An arginine stood out from a helix of the target, offering a binder both a positive charge to pair with and a long hydrocarbon stem to lean against. That target was the bacterial CRISPR-associated endoribonuclease Cas2, and its partner was a 91-residue minibinder. Every structure and binding effect here was computed, not measured.

The target sequence: MYYVVTYDICTDTKPGQKRLRRIAQICVNHGQRVQKSVFECKLDDTQYIQLVAQLRDTIRPDEDSVRIYRVQDFSRKTLVSLGREVGIDFDAPWIV

The starting binder: QYEEEREITIDELAKVKFPNPEEAELFRLVLIDMAEDYEEGLPASSYTSQFKIDGKYQVSIRVLSYDKEKEIIKILFSSPEEGLTIKNLLQ

In silico complex, binder last:
């Protein structure tokens, strides 16, 4: 199954900055970064359950937000990419 | 549970083969966070984590000690096979 993970972590405090890094690492373990806070993942049911549990154990529900969308695939039928190779352009990041 | 002890600098750990330098830096920063949590006496779950290394190896890492002045972390891997070859950590 294919998933898009998006998050918005409150980084007003040092603990919040640590949570952001831990969330990012969890997402790196399961998928590919396509935007600063957006990951594309291909997971079976067990991996999906593990991902959700790891994210839940890390966020603060009153400050942070994580959304996971289940999608059919990442083909051009379901994804429009505009500008620099959005979605798969990890090899040439314009991270500035 | 964890079979292989290793003393390593934070900078050496950042040289672990990752798909890009941003993931290497994230790995380094997370290990520093874990080392800080270890020193603060937090539960082991806060300084034990799994990582995907070089895009394919799943390893479990636990912080055993941290020397801030030398920036040296002693870490434990599950095994030499699951941990990392020393040359992968030092690359």
């Amino acid at each position: 199954m294919y998933y898009v993970v998006t998050y918005d972590i409150c980084t007003d405090t040092k603990p919040g900055q640590k949570r952001l890094r831990r969330i990012a690492q969890i997402c790196v373990n399961h998928g590919q970064r396509v935007q600063k806070s957006v990951f594309e993942c291909k997971l079976d049911d067990t991996q999906y359950i593990q991902l959700v549990a790891q994210l839940r154990d890390t966020i603060r529900p009153d400050e942070d937000s994580v959304r996971i969308y289940r999608v059919q695939d990442f083909s051009r039928k379901t994804l429009v990419s505009l500008g620099r190779e959005v979605g798969i352009d990890f090899d040439a990041p314009w991270i500035v | 549970q964890y079979e292989e002890e290793r003393e390593i600098t934070i900078d050496e750990l950042a040289k672990v083969k990752f798909p890009n330098p941003e993931e290497a830096e994230l790995f380094r920063l997370v290990l520093i966070d874990m080392a800080e949590d270890y020193e603060e006496g937090l539960p082991a779950s806060s300084y034990t984590s799994q990582f995907k290394i070089d895009g394919k190896y799943q390893v479990s890492i636990r912080v055993l000690s941290y020397d801030k002045e030398k920036e040296i972390i002693k870490i434990l891997f599950s095994s030499p096979e699951e941990g990392l070859t020393i040359k992968n950590l030092l690359q």

Our arginine was target R21. From the binder's second helix, L26, L29 and V30 rested against it, while D33 paired with its charge. Further along, binder E36 and D37 met target lysines, and the binder's second strand ran past target Q25 and N29. This was the best design so far as the swaps began.

The first variant was E23R/F27L/F51Y. Binder E23 had rested on target V28 and F51 on target Q25, which F27 only grazed. With these swaps in, the binder ended up weaker in the prediction. It shifted, gaining a salt bridge from its E22 to target R33, but V30 let go of target Q25 and K52 of target N29. Those losses may have outweighed the gain.

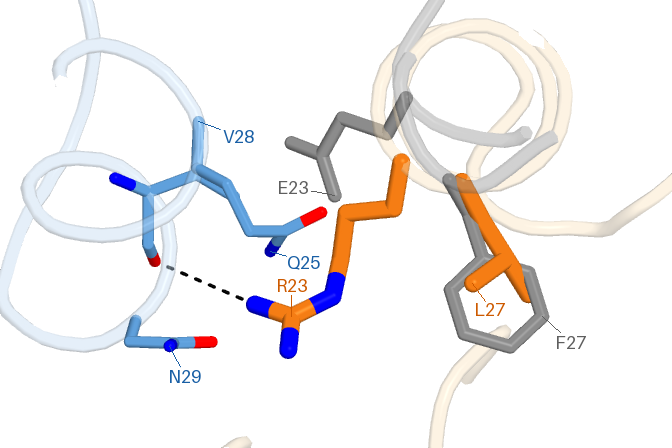
E23R/F27L beside target Q25, V28 and N29, with old side chains gray, new ones orange and target residues blue. Only one of the repeated predictions is pictured each time, with dashes for its possible hydrogen bonds; the text follows the consensus of the predictions, so the two can differ.

In E36R/F51W, the binder gave up a glutamate paired with target K14 and K18, and enlarged the ring on target Q25. Predicted binding went down sharply. W51 still met Q25 in a shifted pose, but R36 found no lasting partner, plausibly because the lysines repelled it.

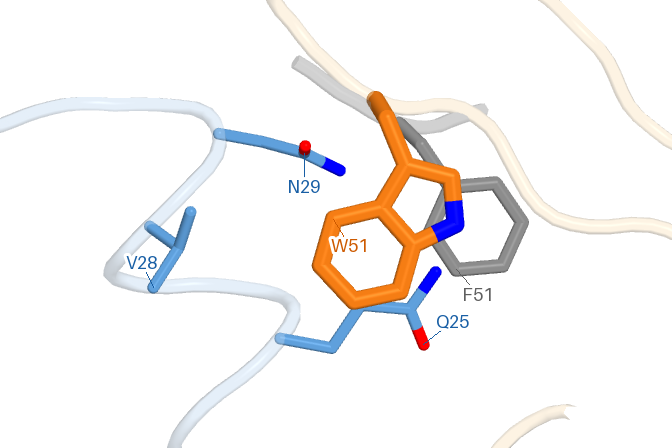
F51W with target Q25, V28 and N29, the old binder overlaid on the new pose.

Now consider D33Q/S46E. Binder D33 had bridged to target R21 and leaned on K18, while S46, in a binder loop, shared a backbone hydrogen bond with target R22. The calculation flagged a possible large loss of affinity. No reliable pose emerged, so I could only suspect that neutral glutamine was a poor substitute for the acid.

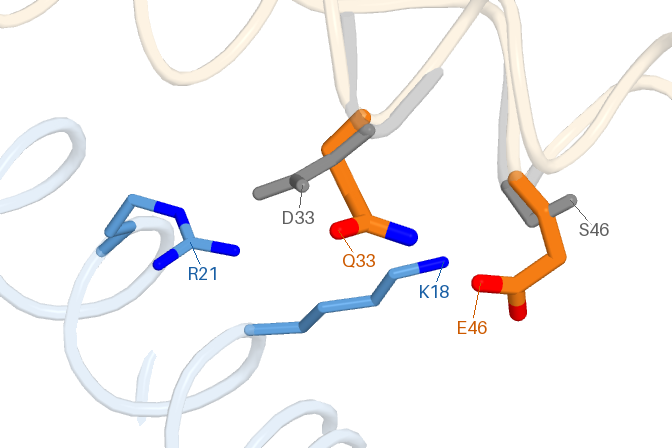
D33Q/S46E on the earlier pose, with target K18 and R21.

L26H/L29W/K52L replaced both binder leucines on target R21, of which L26 also reached A24 and Q25, and the lysine lying against target N29. Predicted affinity declined steeply from the best design so far. The binder's placement became uncertain; perhaps two rigid rings crowded the arginine.

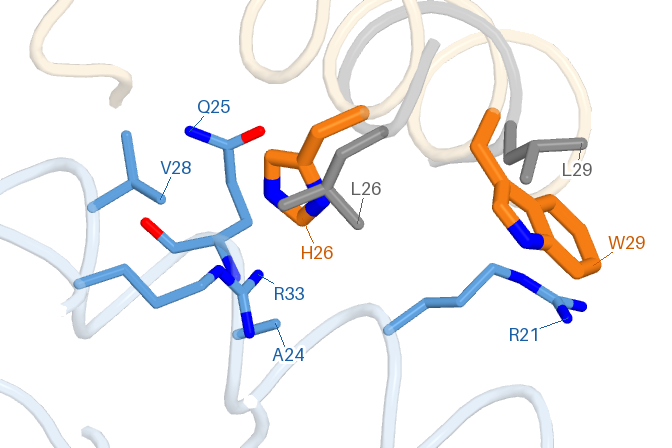
L26H/L29W on the earlier pose, with target R21, A24, Q25, V28 and R33.

D33G/E36R exchanged two binder acids, the first paired with target R21 and the second with K14 and K18. Swapping them left a far weaker binder in the model. There was no dependable structure, but removing negative charge and adding positive charge opposite a basic helix offered a likely explanation.

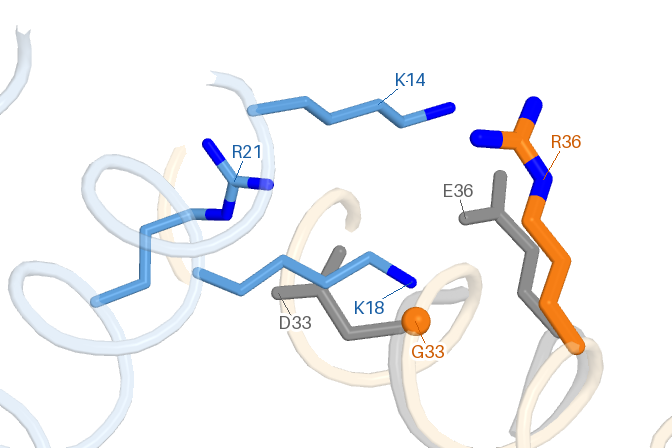
D33G/E36R on the earlier pose, with target K14, K18 and R21.

What about L26D/D33E? It put an acid where leucine had covered target R21, A24 and Q25, and lengthened the acid paired with R21. Computed binding went down a long way, and the pose was unresolved. Extra negative charge was apparently not enough: burying aspartate can be costly, and glutamate may have misplaced the salt bridge.

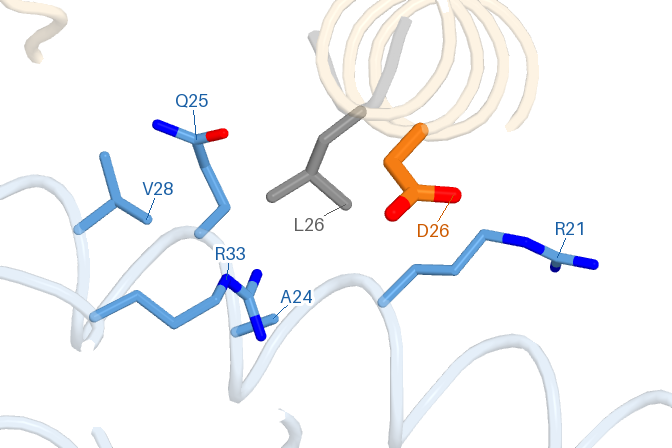
L26D with target R21, A24, Q25, V28 and R33.

D33R/D37Y altered the binder aspartates that bridged to target R21 and K18, respectively. Here the prediction flagged a possible steep drop in affinity. No contacts could be trusted, though an arginine facing an arginine suggested repulsion, and tyrosine had no charge to offer the lysine.

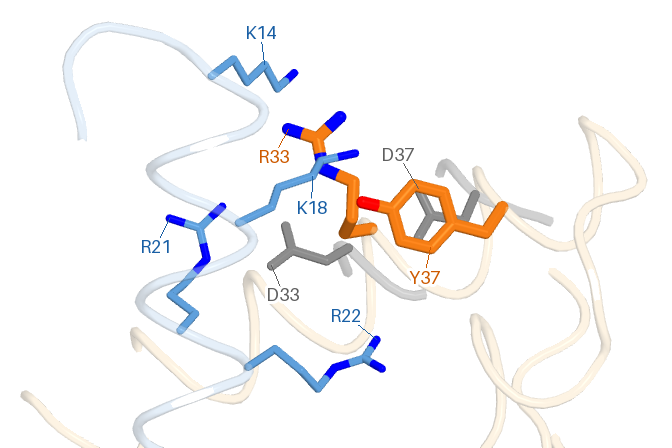
D33R/D37Y on the earlier pose, with target K14, K18, R21 and R22.

D33Q/M34Y turned the partner of target R21 into an amide and put a ring where methionine had brushed target R22. Modelled affinity fell far below the best design so far, without a settled pose. My suspicion of the D33 swap grew, although it had never been made alone.

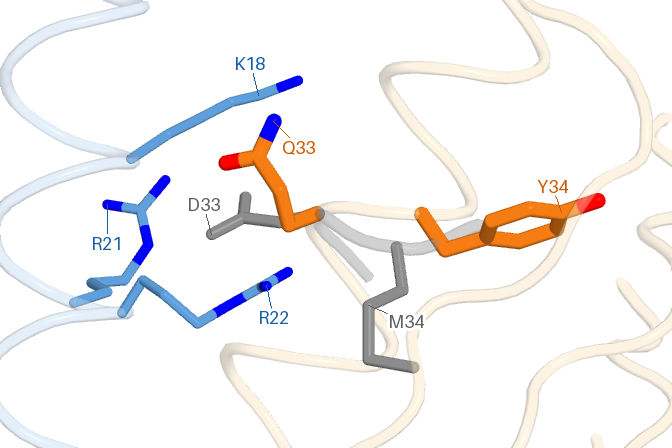
D33Q/M34Y on the earlier pose, with target K18, R21 and R22.

E36A/F51I trimmed the binder acid between target K14 and K18, along with the side chain on target Q25. This binder ended up weaker, as computed. A36 held nothing steadily, and I51 left Q25 and only skimmed target N29. Both smaller residues seemed to lack the reach of the originals, and alanine lacked the charge too.

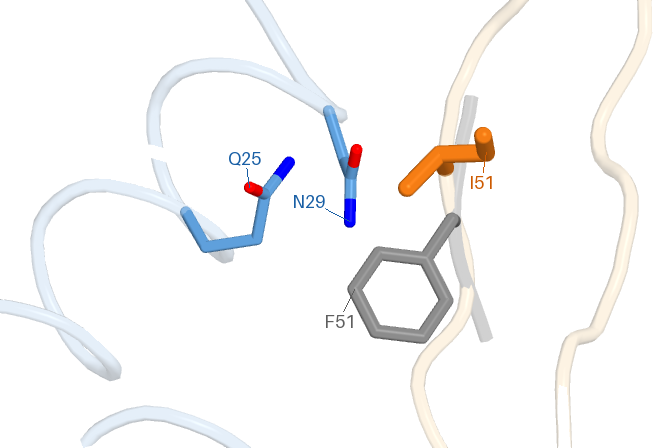
F51I with target Q25 and N29.

In E22R/D33G, binder E22 had no regular partner, whereas D33, on the same helix, had engaged target K18 and R21. With this pair, expected binding went down heavily. The complex could not be modelled with confidence. Glycine removed the acid and may also have loosened the helix.

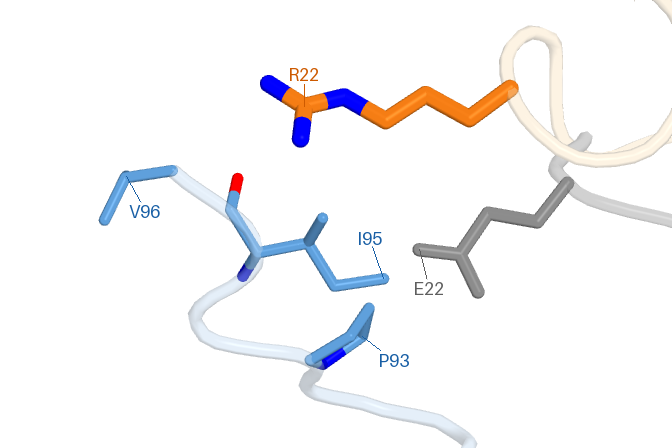
E22R on the earlier pose, with target P93, I95 and V96.

L26I/E39L reshaped the leucine over target R21, A24 and Q25, and replaced a glutamate further along the binder helix that had no lasting contact. The model flagged a possible major loss of affinity and gave no clear pose. Isoleucine branches nearer the backbone and might have fitted poorly, but I could not separate that from the lost charge.

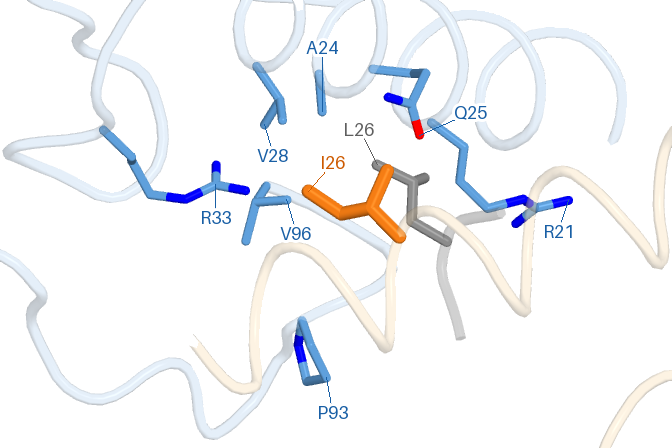
L26I with target R21, A24, Q25, V28, R33, P93 and V96.

D37Q/F51L neutralized a binder acid paired with target K18 and exchanged the ring on target Q25 for leucine. Computed affinity showed a large decline from the best design so far. With the arrangement in doubt, the missing charge and missing flat surface were both plausible causes.

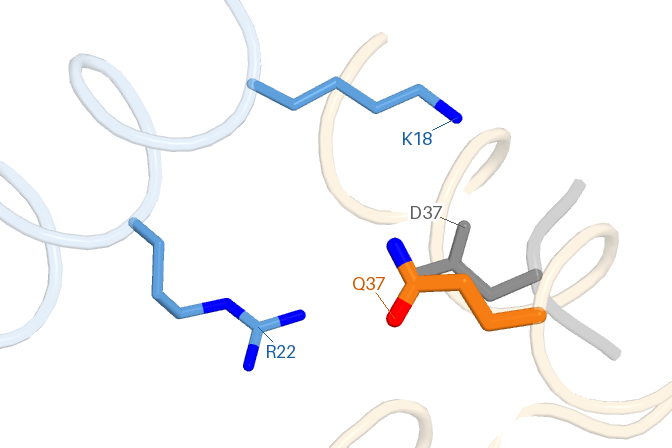
D37Q on the earlier pose, with target K18 and R22.

Next came L29Q/K52D/K74R. Binder L29 had lain on target R21, K52 had met target N29 through packing and a backbone hydrogen bond, and K74, on the binder's fourth strand, had no stable contact. These swaps made a weaker binder in the prediction. Binder Q29 stayed on R21, V30 gained target R22, and R74 remained unengaged. But D52 lost hold of target N29, which seemed the likeliest cost.

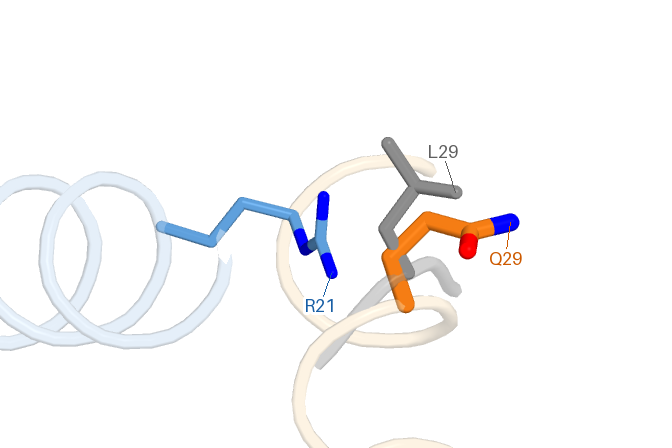
L29Q with target R21.

L29K/V30I/F51N changed three hydrophobic binder residues. L29 had leaned on target R21, F51 on target Q25, and V30 on both. With these swaps made, predicted binding went down steeply, and the model could not place the binder with any assurance. Lysine may have been repelled by the arginine, isoleucine may have needed more room than valine, and asparagine offered much less surface than the ring it replaced.

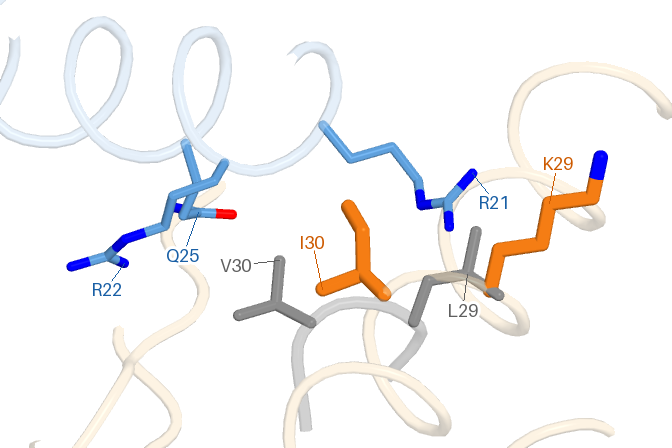
L29K/V30I with target R21, R22 and Q25.

L29Q/T48S put glutamine in place of the leucine over target R21 and trimmed a threonine on the binder's second strand that had no consistent partner. The prediction flagged a possible affinity gain, and this became the best design so far, with both swaps carried forward. Q29 still lay along R21, and S48 lightly touched target R22. Glutamine may have suited the arginine's polar surroundings, though the contacts changed too little to explain the gain or credit either swap.

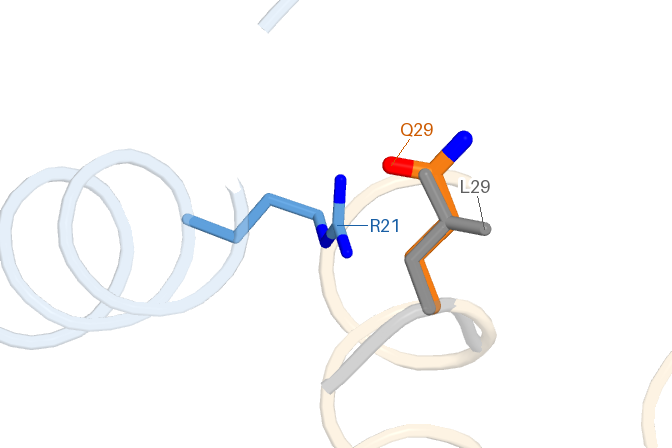
L29Q with target R21.

A44E/Q50I added an acid at a binder loop position with no regular target contact, and replaced the strand glutamine that shared a backbone hydrogen bond with target N29. Modelled affinity declined greatly from the best design so far. No trustworthy structure remained to explain why. A backbone bond need not depend on the side chain, so the trouble could have come from the new loop charge or from how isoleucine sat among these particular neighbours.

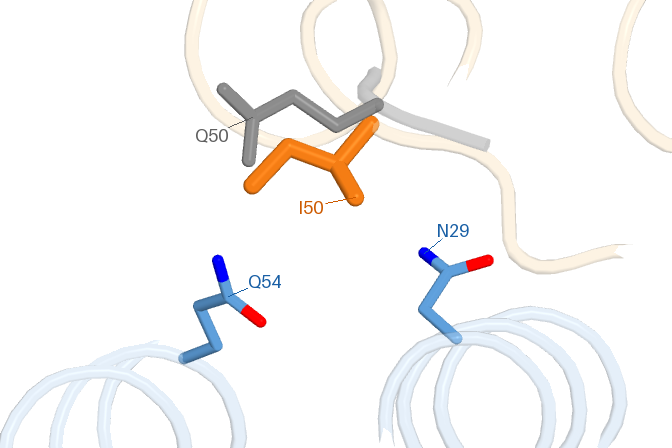
Q50I on the earlier pose, with target N29 and Q54.

A14S/E39L/G83A changed the binder's first helix, its second helix and a loop, all at positions with no steady hold on the target. With these in, the binder ended up far weaker in the calculation. The new residues made no lasting contacts either, yet binder E36 lost its salt bridges to target K14 and K18. The effect thus looked indirect. Position 39, about a helical turn from E36, was a natural suspect, but its swap was never isolated.

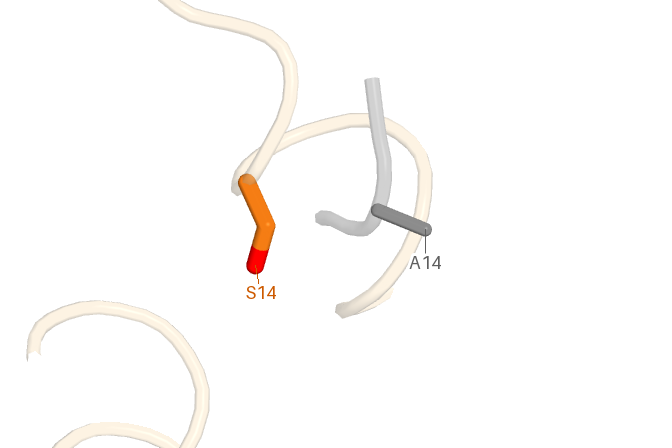
A14S, with the old binder overlaid on the new pose and no target residue near enough to draw.

Then take E40R/F51M. Binder E40, on the second helix, had just grazed target K18, and F51 had covered target Q25. With this pair, expected binding went down by a wide margin, and the pose was left in doubt. Reversing a charge near the lysine probably brought repulsion, while flexible methionine may have been a poor stand-in for a rigid ring.

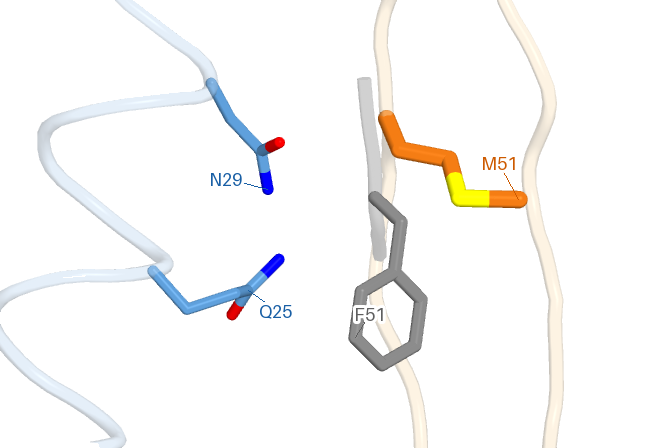
F51M with target Q25 and N29.

S49G/Q50I/I75L altered two neighbours on the binder's second strand and one residue on its fourth. S49 had brushed target R22, Q50 had made the backbone hydrogen bond to target N29, and I75 had no lasting target contact. The model flagged a possible gain in affinity, and all three swaps were carried into the best design so far. G49 still brushed R22, I50 kept the bond to N29, and L75 stayed unengaged. The new contacts lay elsewhere: binder M34 settled against target R22, and binder S48 formed a backbone hydrogen bond with it. Perhaps glycine let the strand adjust, though no single swap could take the credit. Notice that Q50I had also been in a variant that fared badly, so its company evidently mattered.

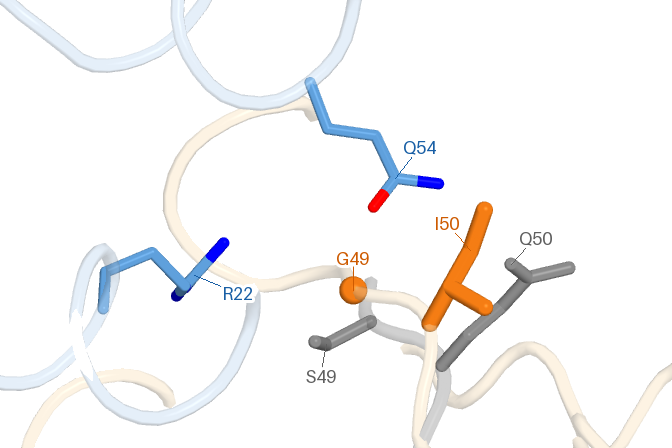
S49G/Q50I with target R22 and Q54.

That left L29Q/T48S/S49G/Q50I/I75L as the best design overall. It was predicted to be far better than the starting binder, and its interface was modelled with confidence.

The final binder: QYEEEREITIDELAKVKFPNPEEAELFRQVLIDMAEDYEEGLPASSYSGIFKIDGKYQVSIRVLSYDKEKEIIKLLFSSPEEGLTIKNLLQ

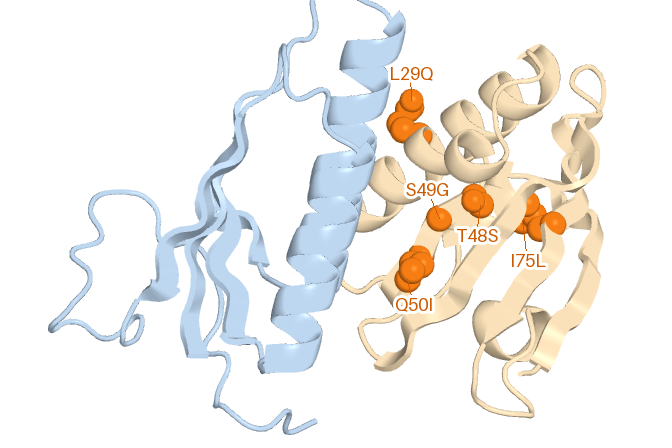
The whole final complex, with the target pale blue, the binder pale orange and the side chains that differ from the start as orange spheres.

So what did this target want from a binder? The predictions favored, first, a row of acids facing its basic helix: binder D33 paired with target R21, and binder E36 and D37 paired with target K18. Every variant that altered one of those acids fared worse, even the one with glutamate at 33, although each carried another swap too.

Beside the charges, the predictions favored close packing: binder leucine 26 over target R21, A24 and Q25, valine 30 on R21, and phenylalanine 51 on Q25, with binder E23 resting on target V28. No variant that replaced L26 or F51 came out ahead. Position 29 could be polar, since glutamine there kept the contact with the arginine.

They also favored a loop and strand placed for backbone hydrogen bonds, from binder S46 and S48 to target R22 and from binder I50 and K52 to target N29. Both improvements included a smaller residue on that strand, serine at 48 or glycine at 49, and the best design had binder M34 lying against target R22 as well. What the predictions argued against was positive charge opposite the target's lysines and arginines, an acid or a ring in place of leucine 26, and any swap, even outside the direct contacts, that pulled the binder's acids away from their partners.